Biochemist: A surface that mixes greasy and charged side chains poses a chemical problem: a binder must cover the hydrophobic parts without stranding polar groups away from water. Our target is the bacterial ribosome-binding ATPase YchF, possibly just one domain of it, and our binder is a nanobody.

Target: MLGLISFLTAGEPEVRAWTIRRGTHAVDAAGAIHSDIRRGFIRAETVSYDHFREAGNMAKAKEKGWVRLEGKDYVVQDGDMLLFRFNV

Starting nanobody: QVQLQESGGGLVQPGGSLTLSCAASGYTFSSYIMGWFRQAPGKENEGVAAIFLDGSFTTYADSVKGRFTISRDNAKDTVYLRMNSLKPEDTAIYYCASTNYFFILGGGYDYWGQGTQVTVSS

A model of the two together, with the target as the first chain:
């Protein structure tokens, strides 16, 4: 339990939580979902937990300028909402 | 040019079944997540099901879980939606779509088909 955090992936109808170790880079977080997403990693479109809670959805977060384009070396924060773009 | 073409729609009685097909061309089909979406009269477009590149992972809207099955045949560049136990509320235009974003049933799909009508009526 200690040293573990969660990131979220959003899609209708559901948001899913994924467990990773604190300090995990975005490319490795993608690998926790599937090795192909890690292998073809392009970027993680990222909204912090607090901003996502306030915005209510991804579209609203984008309107507020809270969606960041993060690279493979981004260190994922607890509660981050991530959308992975990939190409294999 | 990328093209997605749905087929298999039609009129069916409640409790009936249909299988939709979507033929893809103009790109490397096996490199894309495929999804099915639907739009009922007077309603917003909603995600129905999505399937990963190799078929290893699927997701479904709660309203169709247990009744609908998404599958794909990468050798034929085709994605399918088998719909069982159809209800009047399943009446909609069904669209297939392709994306490289993980777990998006809402927006963000790159390519869209033209749609096929499914009508469930007694």
């Amino acid at each position: 339990m200690l040293g573990l955090i969660s990131f979220l992936t959003a899609g209708e109808p559901e948001v899913r939580a994924w467990t990773i170790r604190r300090g995990t880079h975005a490319v490795d977080a993608a690998g926790a979902i599937h090795s192909d997403i890690r292998r073809g990693f392009i970027r993680a479109e990222t909204v912090s937990y607090d901003h996502f809670r306030e915005a209510g959805n991804m579209a609203k977060a984008k309107e507020k300028g809270w969606v960041r384009l993060e690279g493979k070396d981004y260190v994922v924060q607890d509660g981050d909402m991530l959308l992975f773009r990939f190409n294999v | 040019q990328v093209q997605l073409q749905e087929s298999g729609g039609g009129l069916v009685q409640p409790g009936g079944s249909l299988t939709l097909s979507c033929a893809a061309s103009g790109y490397t089909f096996s490199s894309y997540i495929m999804g099915w979406f639907r739009q009922a009269p007077g309603k917003e477009n909603e995600g129905v099901a999505a399937i990963f590149l190799d078929g290893s992972f699927t997701t479904y809207a709660d309203s169709v879980k247990g009744r609908f099955t998404i599958s794909r045949d990468n050798a034929k560049d085709t994605v399918y939606l088998r719909m069982n136990s159809l209800k009047p509320e399943d009446t909609a235009i069904y669209y297939c779509a392709s994306t490289n974003y993980f777990f998006i049933l809402g927006g963000g799909y790159d390519y869209w088909g033209q749609g096929t009508q499914v009508t469930v009526s007694s």

Structural biologist: Every structure and binding change here is computed, a model's judgment of each variant's interface, and none is measured. Numbering runs sequentially along each chain, with no antibody scheme. The starting nanobody has no reliable predicted pose.

Biochemist: Would the nanobody swaps I33G in CDR1 and N100G in CDR3 be a predicted gain or loss for binding?

Structural biologist: A gain, and the pair becomes the running best. G100 forms a backbone-to-backbone hydrogen bond with the target's F86, on a strand, while G33 makes no consistent contact. Dropping side chains may let the backbones approach, but neither swap can be credited alone.

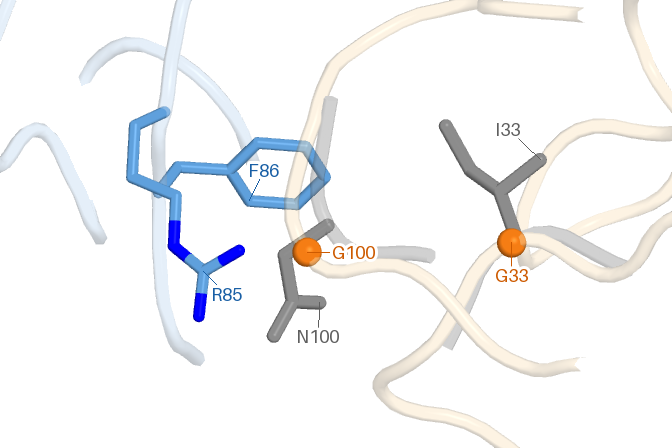
N100G and I33G near target R85 and F86, with old side chains gray, new ones orange and target residues blue. These views use one predicted model apiece and draw its polar contacts as dashes; the text follows the consensus of the predictions, so the two can differ.

Biochemist: Relative to the running best, would I104P and L105Y in CDR3 be expected to raise or lower binding?

Structural biologist: Raise it, most likely, so both carry forward. P104 keeps the isoleucine's contact with target L83 and adds a backbone hydrogen bond to target E12. Where L105 only grazed E12, Y105 rests against the target's M58 and L83, hydrophobic partners suited to a ring. The nanobody's T59 and A61 also reach target P13, although its F103 leaves target R16.

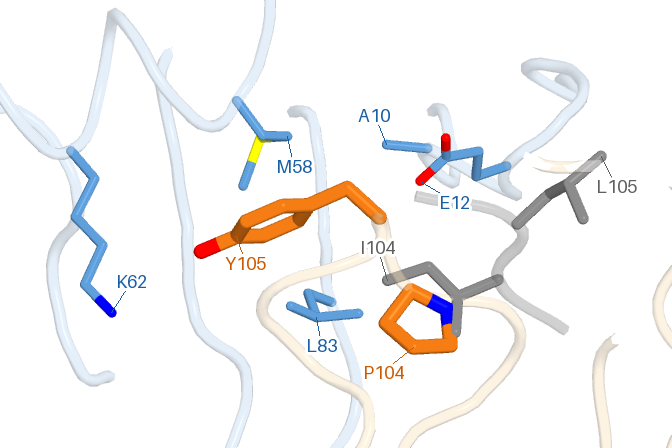
L105Y and I104P with target A10, E12, M58, K62 and L83, the old binder laid onto the new pose.

Biochemist: Is the predicted interaction likely to be reinforced by Y105K?

Structural biologist: No, likely undermined, and badly. The ring lay against target M58 and L83, and with lysine the model finds no dependable pose. A flexible, charged chain is presumably a poor cover for that patch.

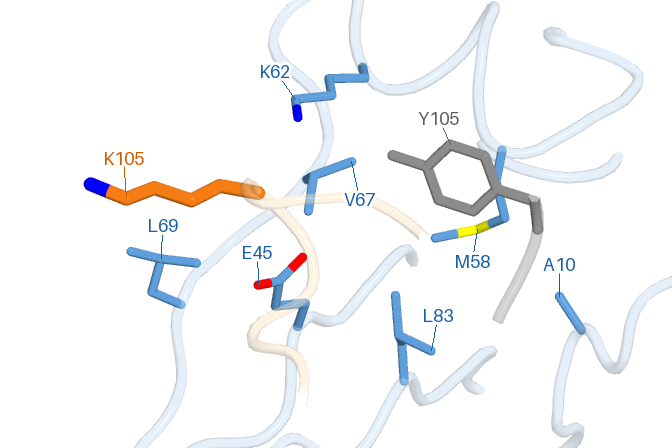
Y105K near target M58, K62 and L83, the variant laid onto the earlier design's pose.

Biochemist: Does modelled binding survive D54V in CDR2 together with P104G?

Structural biologist: No, it weakens sharply, and the pose becomes uncertain. D54 had hydrogen-bonded to target H34, despite lying near the like-charged D36, and valine's side chain cannot do that. Glycine removes the proline ring that touched target L83. Either change could be responsible.

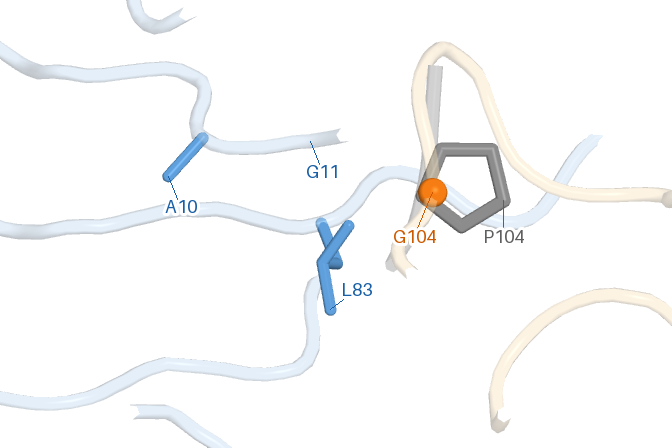
P104G with target A10, G11 and L83.

Biochemist: Do T59P in CDR2 and Y101N in CDR3 improve predicted binding, or are they a liability?

Structural biologist: A serious liability. P59 still touches target P13 and E14 but lacks threonine's hydrogen bond to E14. Y101 had hydrogen-bonded to the target's R43 and E45 while lying against E45, L83, F84 and R85. Asparagine makes only a backbone bond to target F86. The whole pose shifts, further blurring each swap's share.

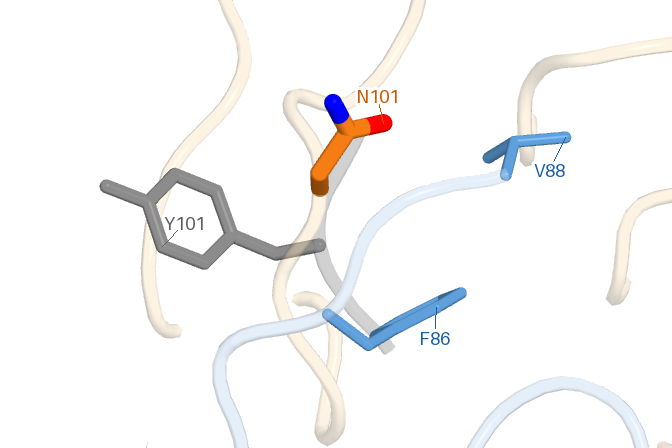
Y101N with target F86 and V88, the old binder laid onto the new pose.

Biochemist: Would G106E in CDR3 be a gain or a loss in the model?

Structural biologist: A large gain, making this the running best. Glycine's backbone had hydrogen-bonded to target E12. Glutamate gives up that bond and puts a negative charge near E12, which ordinarily repels. These contacts don't explain the improvement.

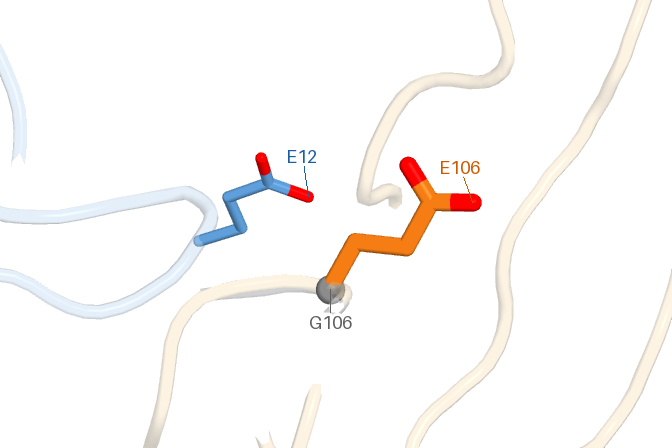
G106E beside target E12.

Biochemist: Would Y105R be expected to raise or lower binding?

Structural biologist: Lower it, most likely by a lot. In the running best, Y105 covers target M58, A59 and L83, whereas arginine just brushes target G11. The nanobody's framework residues F37 and A61 also lose their hold on target E12 and P13. Length evidently doesn't substitute for the ring.

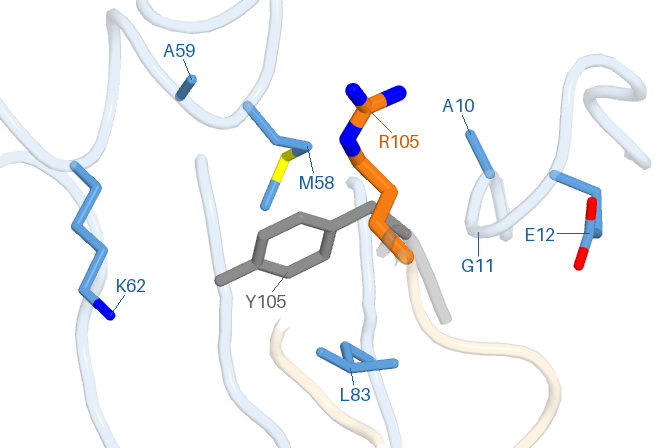
Y105R with target G11, E12, M58, A59 and L83.

Biochemist: Is the modelled interaction likely to be reinforced by F103H with Y105T?

Structural biologist: No, likely undermined severely, with no trustworthy pose. F103 had a backbone hydrogen bond with target G11, which histidine could in principle keep. Threonine looks too short for the patch Y105 covered, but this step doesn't separate the two swaps.

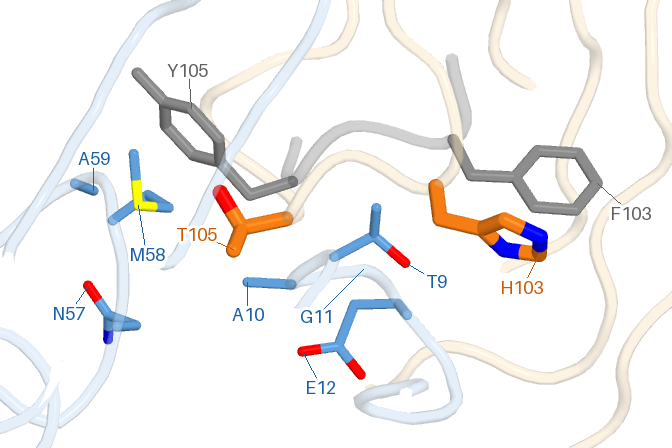
Y105T and F103H near target G11, E12, M58 and A59.

Biochemist: Does predicted binding survive F52P in CDR2 and F102Y in CDR3 intact?

Structural biologist: No, it weakens greatly, and the model cannot settle on a pose. F52 had lain against the target's H34, I37 and F86. F102 had nestled among target T9, W18, I33 and I37, its backbone bonded to F84. Proline removes one aromatic ring, and tyrosine brings a hydroxyl into mostly greasy surroundings. Both are plausible causes.

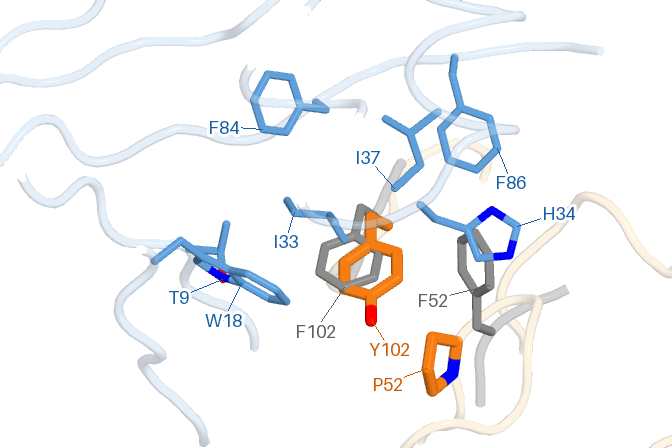
F102Y and F52P with target T9, W18, I33, H34, I37, F84 and F86.

Biochemist: Do D54T and F102L improve binding in the model, or are they a liability?

Structural biologist: A major liability. T54 loses the hydrogen bond to target H34 and only skims D36. L102 touches target I33, I37 and F84 and keeps the backbone bond, but no longer reaches T9 or W18. A new salt bridge between nanobody K65 and target E14 apparently cannot make up the difference.

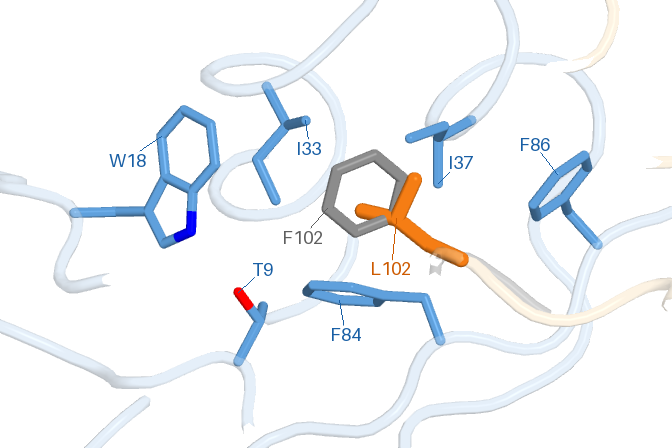
F102L with target T9, W18, I33, I37, F84 and F86.

Biochemist: Would S31T in CDR1 plus Y101F be a computed gain or loss?

Structural biologist: A heavy loss, leaving no reliable pose. S31 had only marginal contact with target V88. Phenylalanine keeps the ring at 101 but lacks the hydroxyl that can bond to target R43 and E45. I suspect that hydroxyl, though the accompanying swap leaves it unproven.

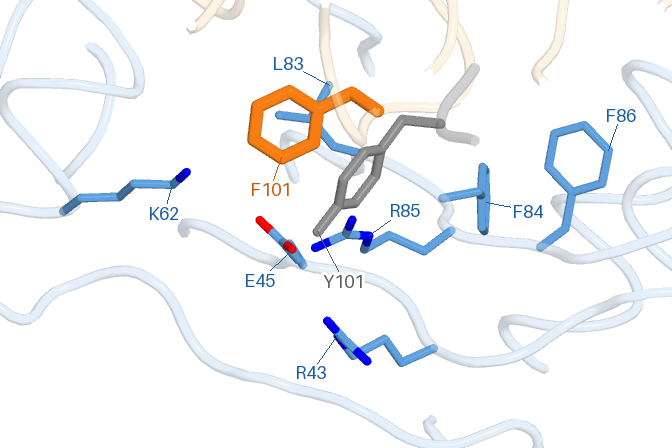
Y101F with target R43, E45, L83, F84 and R85.

Biochemist: Relative to the running best, would Y101D be expected to raise or lower binding?

Structural biologist: Lower it, most likely, and steeply. Aspartate forms a salt bridge with target R85 and still touches L83, but loses the hydrogen bonds to R43 and E45 and the packing against E45 and F84. The site seems to want both a broad ring and a polar tip, which a charge pair cannot replace.

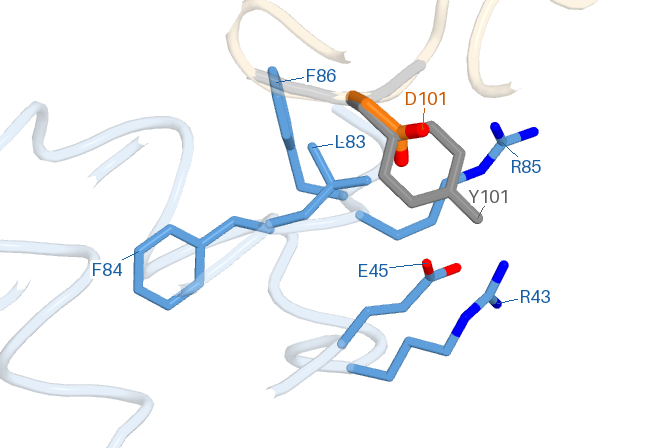
Y101D with target R43, E45, L83, F84 and R85.

Biochemist: Is the predicted interaction likely to be reinforced by F102S?

Structural biologist: No, likely much undermined. Serine keeps the backbone bond to target F84 and even adds another hydrogen bond there, but it abandons T9, W18, I33 and I37. The nanobody's F57 also slips off target W18, I33 and H34 and onto R16. That suggests F102 both fills the hydrophobic site and supports CDR2.

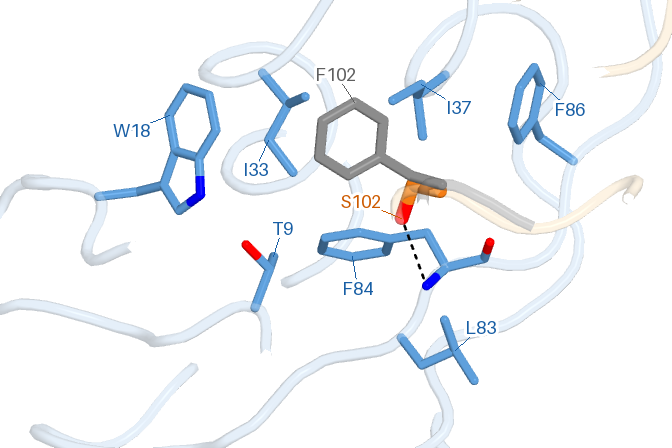
F102S with target T9, W18, I33, I37 and F84.

Biochemist: Does modelled binding survive P104G on its own?

Structural biologist: No, it weakens, though less drastically than with F102S. The backbone bond to target E12 persists, and nanobody E106 is no longer close to E12. The contacts give no clear reason for a loss, but proline may hold the loop in a useful shape that glycine lets relax.

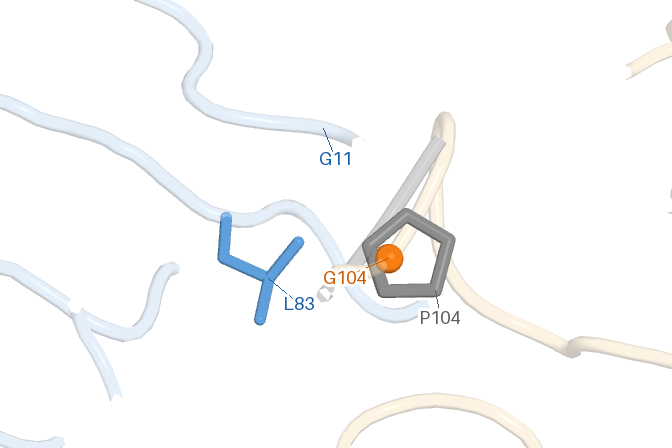
P104G with target G11 and L83.

Biochemist: Does Y105L improve predicted binding, or is it a liability?

Structural biologist: It's a large liability. Leucine lies against target E12 instead of M58, A59 and L83, and the nanobody's F37, F57 and T59 lose their contacts with target E12, H34 and P13, respectively. Hydrophobicity alone seems insufficient without tyrosine's shape and reach.

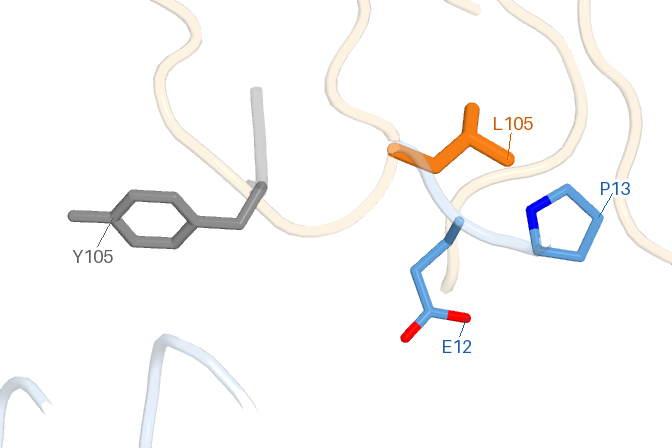
Y105L with target E12 and P13, the old binder laid onto the new pose.

Biochemist: Would F102L alone be a predicted gain or loss?

Structural biologist: A large loss, so it needs no help from D54T to do harm. Leucine retains target I33, I37 and the F84 backbone bond, yet again misses T9 and W18. Nanobody F57 also leaves W18, and F103 loses its bond to target G11, although framework G47 gains one to target E12. Leucine is probably too small to span the site.

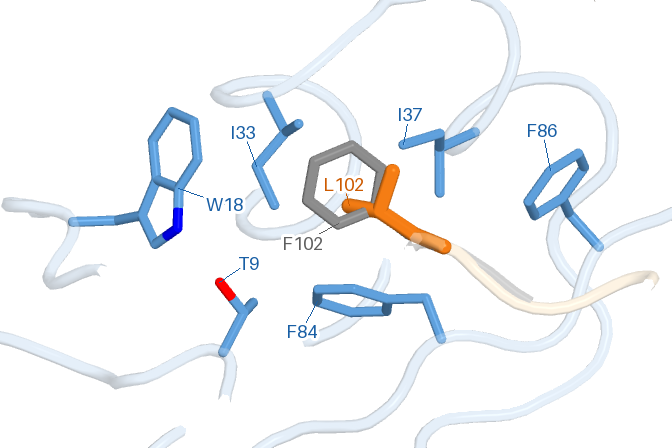
F102L on its own, with target T9, W18, I33, I37, F84 and F86.

Biochemist: Which design is best overall?

Structural biologist: The one carrying I33G, N100G, I104P, L105Y and G106E. Its predicted binding is far better than the start's, and the model is confident of its interface.

Final nanobody: QVQLQESGGGLVQPGGSLTLSCAASGYTFSSYGMGWFRQAPGKENEGVAAIFLDGSFTTYADSVKGRFTISRDNAKDTVYLRMNSLKPEDTAIYYCASTGYFFPYEGGYDYWGQGTQVTVSS

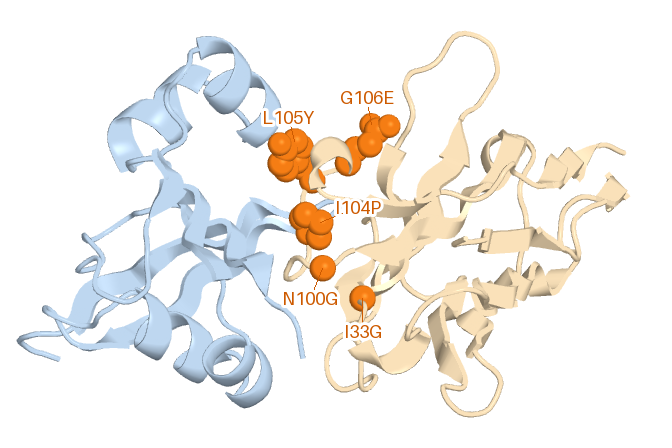
The final complex, with the target pale blue, the binder pale orange and side chains that differ from the start as orange spheres.

Biochemist: So what does this target want from a binder?

Structural biologist: The predictions favor a CDR3 whose backbone pairs with the target: G100 with F86, F102 with F84, F103 with G11 and P104 with E12. Three of the loop's aromatic side chains appear to carry the interface. Position 101 wants tyrosine, for packing and for hydrogen bonds to target R43 and E45. Position 102 wants phenylalanine, spanning target T9, W18, I33 and I37. Position 105 wants tyrosine against target M58, A59 and L83. Proline at 104 and glutamate at 106 are both preferred to glycine, the latter for unclear reasons.

Around that core, the nanobody's F52, L53 and F57 add hydrophobic cover, D54 and T59 hydrogen-bond to target H34 and E14, and D110 pairs with target R85, though none is tested alone. The predictions argue against loosening the loop at 104, and against trading the rings at 101, 102 or 105 for smaller or charged side chains, even when that brings a new salt bridge or hydrogen bond.